Phe75 projects from a helix of the target, a bacterial polymerase nucleotidyl transferase domain-containing protein, and with Leu74 and Phe77 forms a hydrophobic patch bordered by charged side chains. All structures and binding effects described here are calculated estimates that only experiments could confirm.

Target sequence: MERGTLGSRGERYNQHGDAMSNPAEVLAVLAGHLPELHTHAVSGLWVFGSAARGELRPDSDVDVLVEFDRPVSLFEFSRLRRRLEHLLGRRVDLVTRDALKPQMRERILNEAVRAA

Starting design, a minibinder of 64 residues: SELRRALLDFIERLEDEFKDASEEVKDPIETFRKMYEKASSDESVRKLFKRGKEFVRELYAELQ

Computed backbone of the complex, before any changes:
Amino acid sequence: MERGTLGSRGERYNQHGDAMSNPAEVLAVLAGHLPELHTHAVSGLWVFGSAARGELRPDSDVDVLVEFDRPVSLFEFSRLRRRLEHLLGRRVDLVTRDALKPQMRERILNEAVRAA
Amino acid sequence: SELRRALLDFIERLEDEFKDASEEVKDPIETFRKMYEKASSDESVRKLFKRGKEFVRELYAELQ
């Protein structure tokens, strides 16, 4: 019935899952798992896009920029994405700096908010 | 571009071959597709090709 996770609210999260549109909430959840993120080779993590602007819609992904301290395989990348989705209760669009289009890179980096 | 098209063909073959596979296999393939959709430079496409080949090598090594 109710699925309380690390957070704060409970239910589908998760009944409050859409309340995770607040950047501070997203950042707090991610910051609460820093040791685990390090086991995924994460050296930096930022939220950008609609979640960073407080405009996250119920059906949109959370945009996350990640930096790694070593190369990671597609298996490792996918496991991290799935873990982030579990932690946030939402779909996550996980990208690296290299994946950002050059014309969008400056804008994204200016709006991005560091979580880890 | 010719390289970008080849990468898409590679991804599509993986998607078709593993369409009935476990989530553990399908999730990385979906991730690969999303990375392809965001790739904007020849360098990023070449890097993705390398990652895809490594993924396939690792996957088939596991099947041995």

The binder meets this patch with its second and third helices, through Pro28, Thr31, Phe32, Met35, Phe55 and Glu58. Around them, binder Asp27 pairs with target Arg81 and Arg82, Lys38 with target Asp93, and Lys47 with target Asp98. Each trial edits the best design so far, called the parent, and is compared with it.

Trial 1 makes Ser44Tyr in helix 3, where the serine has no lasting contact with the target. Predicted affinity rises. The tyrosine lies against target Asp98 and Ala99, so the ring probably extends the interface across a gap that serine cannot span. The edit is carried forward.

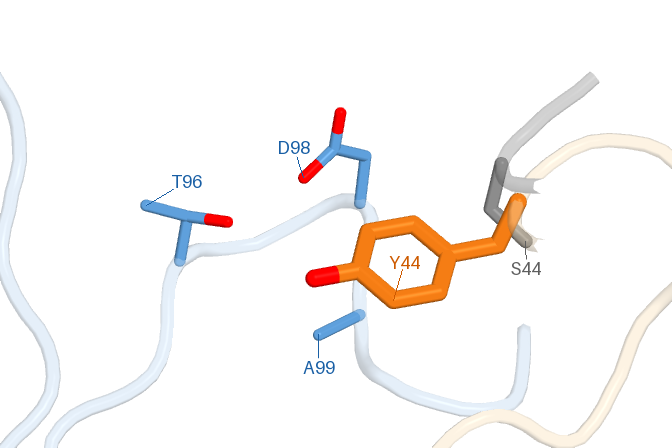
Ser44Tyr beside target Thr96, Asp98 and Ala99, with the old side chain gray, the new one orange and target residues blue. Each close-up shows one of several predicted models, with close polar atoms joined by dashes; the description keeps to bonds found in a majority of the models.

Trial 2 tests Glu30Tyr/Leu59Lys. In the parent, Glu30 of helix 2 only grazes target Arg81, and Leu59 of helix 3 rests on target Phe75. The pair is disfavored by the calculation and is dropped. Tyr30 lies along Arg81 and hydrogen-bonds to target Arg91, while Lys59 still reaches Phe75. A charge beside that aromatic ring may cost more than the tyrosine gains, although the two effects are not separated.

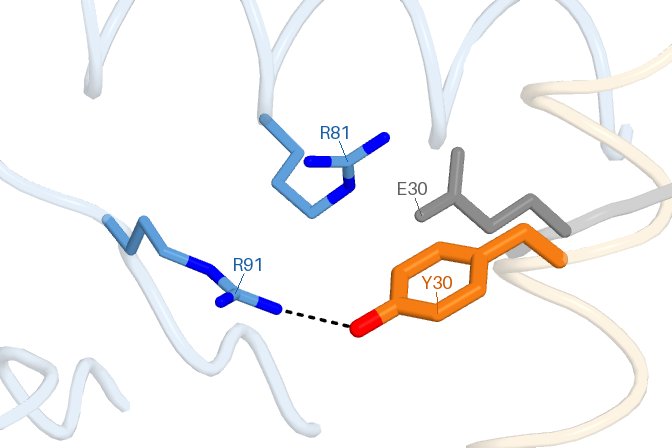
Glu30Tyr with target Arg81 and Arg91.

Trial 3, Asp20Gly, changes a loop residue that makes no persistent target contact. Predicted binding is essentially unchanged. Glycine makes no contact either, as suits a position outside the interface, and the parent keeps Asp20.

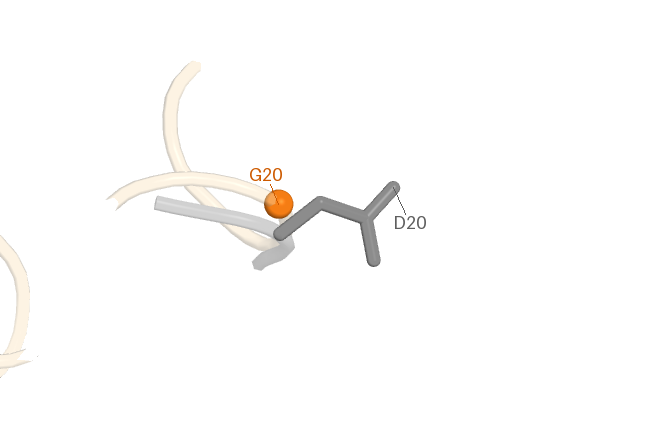
Asp20Gly, with no target residue near enough to be drawn.

In trial 4, Lys34Ala removes a helix 2 charge that sits near the like charges of target Arg81 and Arg91. The calculation has no clear preference. Alanine is out of regular contact with the target, and the result suggests that any repulsion felt by the flexible lysine is small. Lys34 stays.

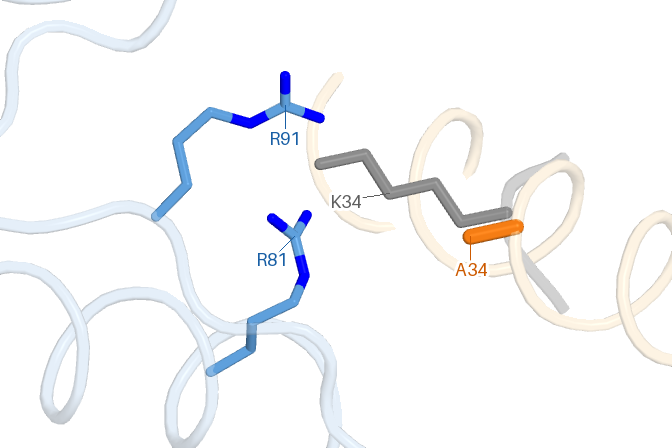
Lys34Ala opposite target Arg81 and Arg91.

Trial 5 reverses a helix 2 charge with Asp27Lys, where the aspartate lies against target Arg82 and forms a salt bridge with it. The variant is predicted to bind more weakly. Lys27 still touches Arg82 and has a backbone hydrogen bond to target Ser78, and binder Glu24 gains a salt bridge to target Arg79. These apparently do not repay the loss of an acid facing an arginine-rich surface, so Asp27 is retained.

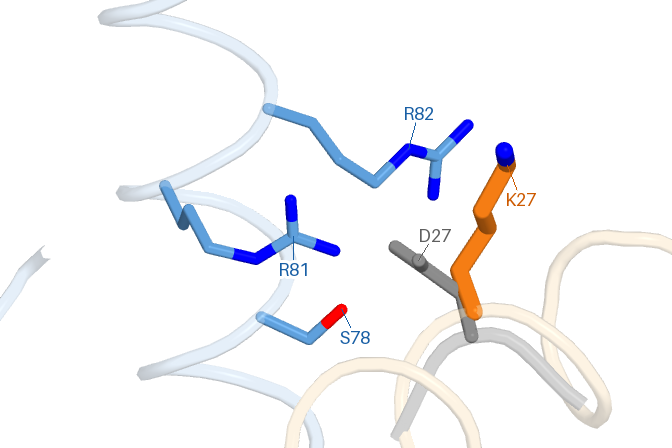
Asp27Lys with target Ser78, Arg81 and Arg82.

Trial 6 combines Pro28Ala/Thr31Val/Glu58Gln. In helix 2, Pro28 contacts target Leu74, Phe75 and Ser78, while Thr31 touches Phe77 and hydrogen-bonds to Ser78 and Arg81. Glu58, in helix 3, only brushes target Ser73 and Phe75. By the model, this design is more likely to bind, and it becomes the parent.

Ala28 and Gln58 both meet Phe75, and Val31 fits against Phe77, Ser78 and Arg81. Binder Glu24 and Val25 also settle onto Phe75, with Glu24 forming a salt bridge to target Arg79. Removing a proline may let helix 2 seat better, and valine may suit the nonpolar surroundings, but no single edit can be credited.

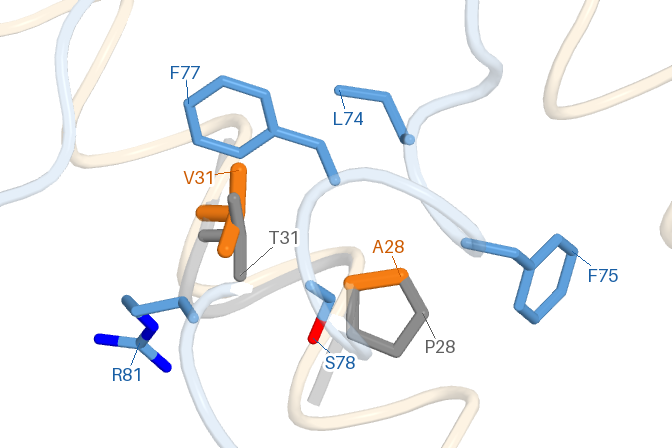
Thr31Val and Pro28Ala against target Leu74, Phe75, Phe77, Ser78 and Arg81.

Trial 7, Tyr44Lys, replaces the ring that covers target Asp98 and Ala99. Predicted affinity falls. Lys44 hydrogen-bonds to the backbone of target Asp98 and Leu100 but approaches the positive charge of Arg105. Binder Lys47 also loses its salt bridge to Asp98, and binder Ser40 its contact with target Lys101. Repulsion and lost packing plausibly outweigh the new hydrogen bonds, and Tyr44 is kept.

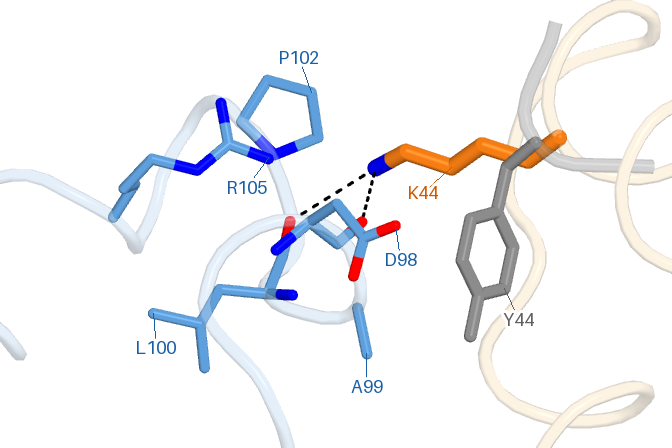
Tyr44Lys among target Asp98, Ala99, Leu100, Pro102 and Arg105.

Trial 8 makes Ala28Thr, where the alanine touches only target Phe75. The variant is about as likely to bind as the parent, by the model. Threonine reaches target Leu74 and Ser78 as well, and binder Arg51 gains contact with Leu74. The added contacts bring no evident benefit, and Ala28 remains.

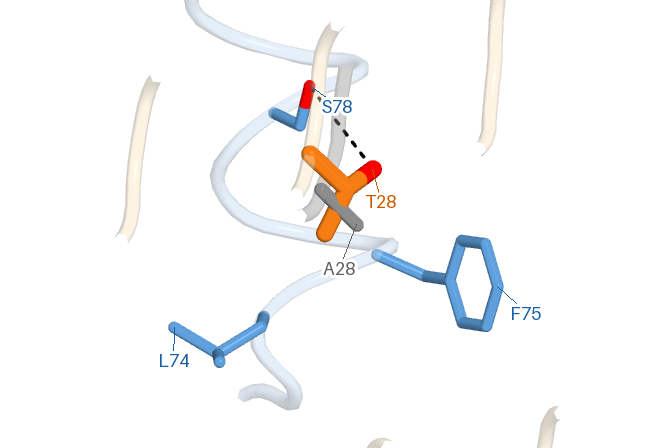
Ala28Thr with target Leu74, Phe75 and Ser78.

Trial 9 introduces Glu24Leu/Lys34Arg in helix 2. Glu24 lies on target Phe75 and pairs with Arg79, while Lys34 is near target Arg81 and Arg91. The calculation disfavors the variant, which is set aside. Leu24 touches Phe75 and Arg79 but cannot form a salt bridge, and Arg34 remains close to the same positive charges. The missing ion pair is a likely cause, though Arg34 may contribute.

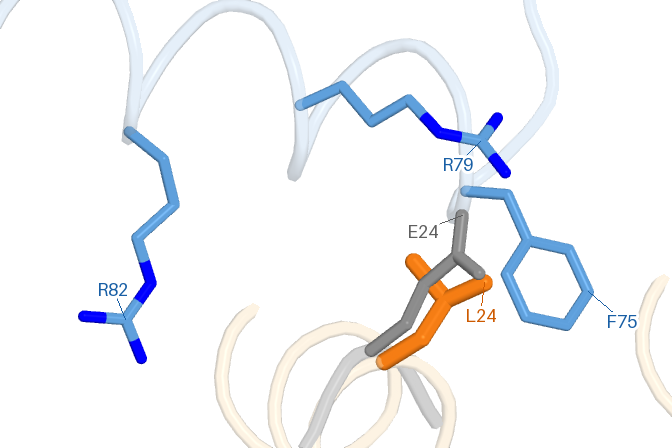
Glu24Leu with target Phe75, Arg79 and Arg82.

Trial 10 is Val31Gln/Phe49Ala. Val31 sits against target Phe77, Ser78 and Arg81, whereas Phe49 of helix 3 has no stable target contact. Predicted affinity holds roughly level, and the parent stands. Gln31 keeps the Phe77 contact and hydrogen-bonds to Arg81, while Ala49 stays clear of the target. Binder Asp27 gains bonds to Ser78 and Arg81, so polar interactions may make up for lost packing.

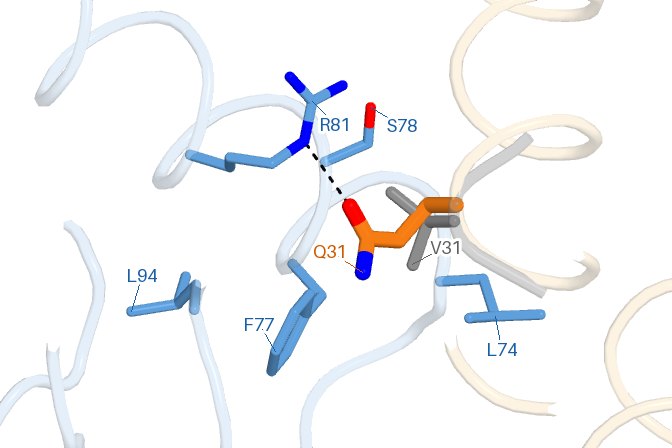
Val31Gln with target Leu74, Phe77, Ser78, Arg81 and Leu94.

Trial 11 applies Met35Ile/Arg51Phe. Met35 of helix 2 spans target Leu74 and Phe77, and Arg51 of helix 3 hydrogen-bonds to the backbone of target Val72. The design is predicted to bind far more weakly, and neither edit is kept. Ile35 reaches only Phe77, and Phe51 lies on target Ser73 and Leu74 without the hydrogen bond. Binder Asp27 again gains bonds to Ser78 and Arg81. The shorter, branched isoleucine may fill the hydrophobic center poorly, but its effect is not isolated from that of Phe51.

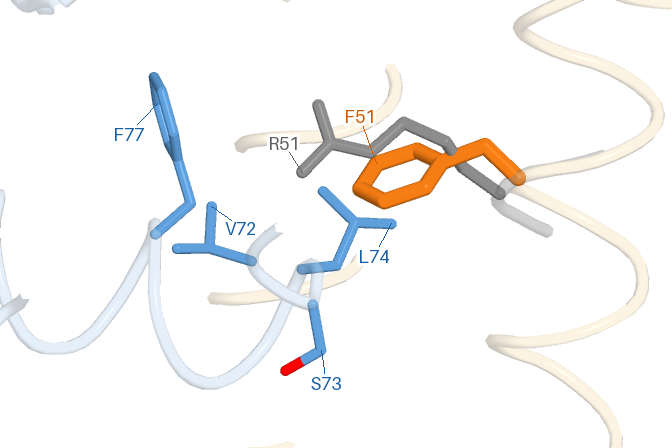
Arg51Phe beside target Val72, Ser73, Leu74 and Phe77.

Trial 12 makes Ser40Pro/Leu59Ile, where the loop residue Ser40 touches target Lys101 and Leu59 touches target Phe75. This pair is favored by the calculation, and both edits pass into the parent. Pro40 contacts target Ala99 as well as Lys101, Ile59 stays on Phe75, and binder Lys34 is no longer close to target Arg81. Proline may stiffen the loop while adding nonpolar contact, although either edit could be responsible.

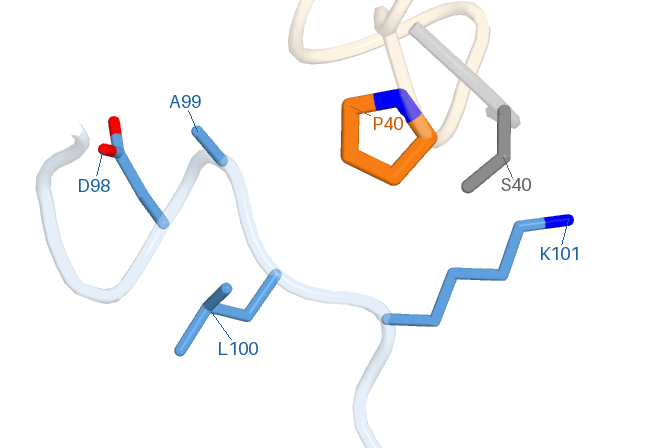
Ser40Pro with target Asp98, Ala99, Leu100 and Lys101.

Trial 13 tests Val25Ile/Arg51Met/Tyr60Arg. Val25 of helix 2 rests on target Phe75, Arg51 bonds to the target Val72 backbone, and Tyr60 of helix 3 has no regular target contact. Little changes in predicted binding, and the edits are not adopted. Ile25 stays on Phe75, Arg60 finds no target partner, and Met51 lies on target Leu74. Binder Val31 also meets Leu74, as does Ala28, which leaves Phe75. This packing may offset the lost hydrogen bond.

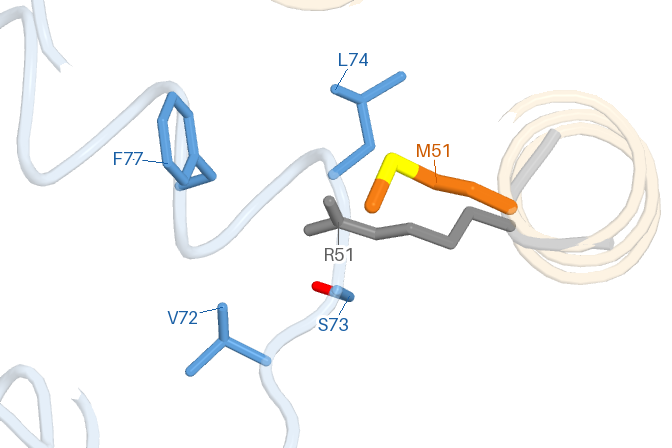
Arg51Met with target Val72, Ser73, Leu74 and Phe77.

Trial 14 combines Phe32Asn/Phe55Arg/Gln58Glu. Phe32 of helix 2 contacts target Leu74, while in helix 3 Phe55 covers Leu74 and Phe75 and Gln58 touches Phe75. By the model, the variant is much less likely to bind, and it is discarded. It cannot be placed reliably on the target, so its contacts are unknown. Replacing two aromatic rings with polar side chains probably dismantles the hydrophobic center and may also disturb the binder's fold.

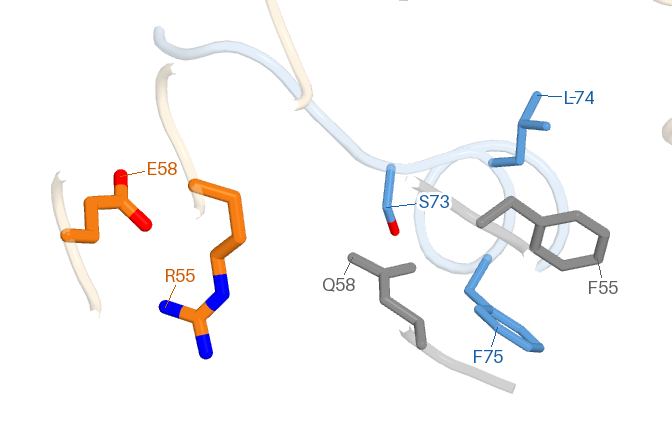
Phe55Arg and Gln58Glu laid onto the parent's pose, with target Ser73, Leu74 and Phe75.

Trial 15 is Glu24Leu/Val25Thr/Arg51Glu. Glu24 and Val25 both lie on target Phe75, Glu24 also pairs with target Arg79, and Arg51 bonds to the target Val72 backbone. Predicted affinity falls, leaving the parent in place. Leu24 touches Phe75 and Arg79 without a salt bridge, Thr25 only skims Phe75, and Glu51 scarcely reaches target Leu74. Any of these losses could matter, though the edit shared with trial 9 again points toward the Arg79 ion pair.

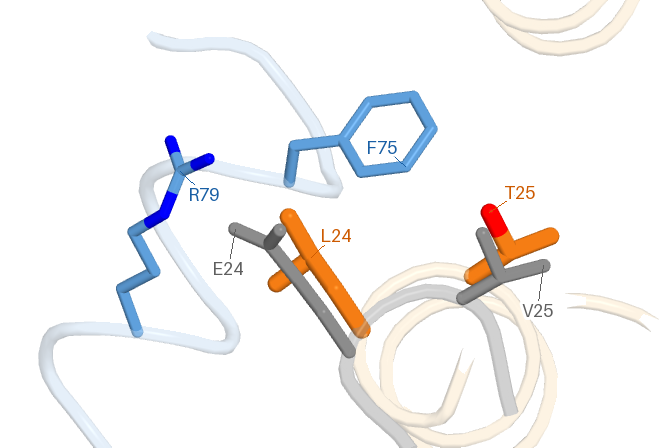
Glu24Leu and Val25Thr with target Phe75 and Arg79.

Trial 16 makes Arg51Tyr alone, replacing the arginine that hydrogen-bonds to the target Val72 backbone. The calculation rates the two designs about equally. Tyr51 bonds to the backbone of target Val72, Ser73 and Leu74 and lies against the latter two. Binder Val31 gains contact with Leu74, and Ala28 shifts there from Phe75. Tyrosine appears to be an equivalent way of engaging this edge, and Arg51 is retained.

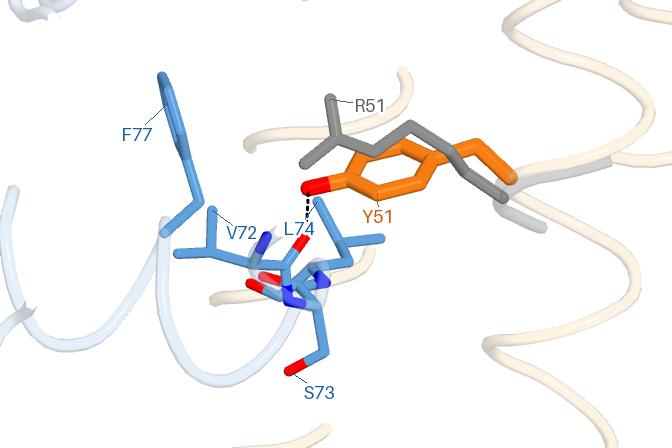
Arg51Tyr with target Val72, Ser73, Leu74 and Phe77.

The best design overall is that of trial 12, which carries Pro28Ala/Thr31Val/Ser40Pro/Ser44Tyr/Glu58Gln/Leu59Ile. It is predicted to bind far more tightly than the starting design, and its interface is modelled with confidence.

Final sequence: SELRRALLDFIERLEDEFKDASEEVKDAIEVFRKMYEKAPSDEYVRKLFKRGKEFVRQIYAELQ

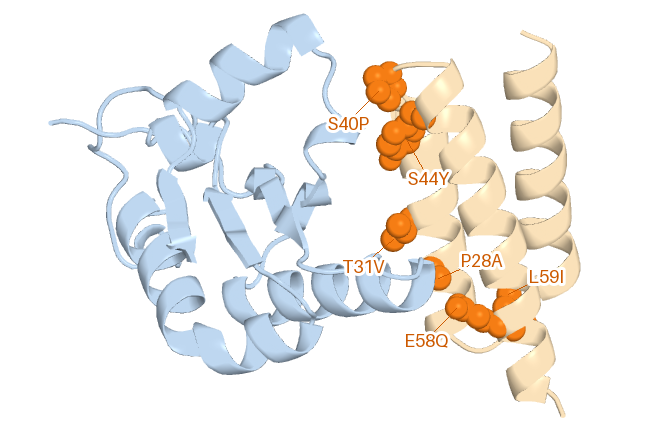
The final complex, with the target pale blue, the binder pale orange and side chains that differ from the start as orange spheres.

The predictions favor a binder that covers target Leu74, Phe75 and Phe77 with hydrophobic side chains. Binder Phe32, Met35 and Phe55 form the center, surrounded by Val25, Ala28, Val31, Ile59 and the neutral Gln58. Position 28 also accepts threonine, and position 31 tolerates glutamine in the combination tried. A second patch, from target Asp98 to Lys101, favors tyrosine over serine or lysine at binder position 44 and accommodates Pro40.

At the rim, the favored design places acids at positions 24 and 27 opposite target Arg79 and Arg82, and lysines at 38 and 47 opposite target Asp93 and Asp98. Binder position 51 can engage the target Val72 to Leu74 edge through arginine, tyrosine or, apparently, methionine. The calculation disfavors lysine at 27 or 44, as well as combinations that remove the acid at 24 or put lysine at 59. The largest predicted losses come with combinations that replace Met35 or the two central phenylalanines.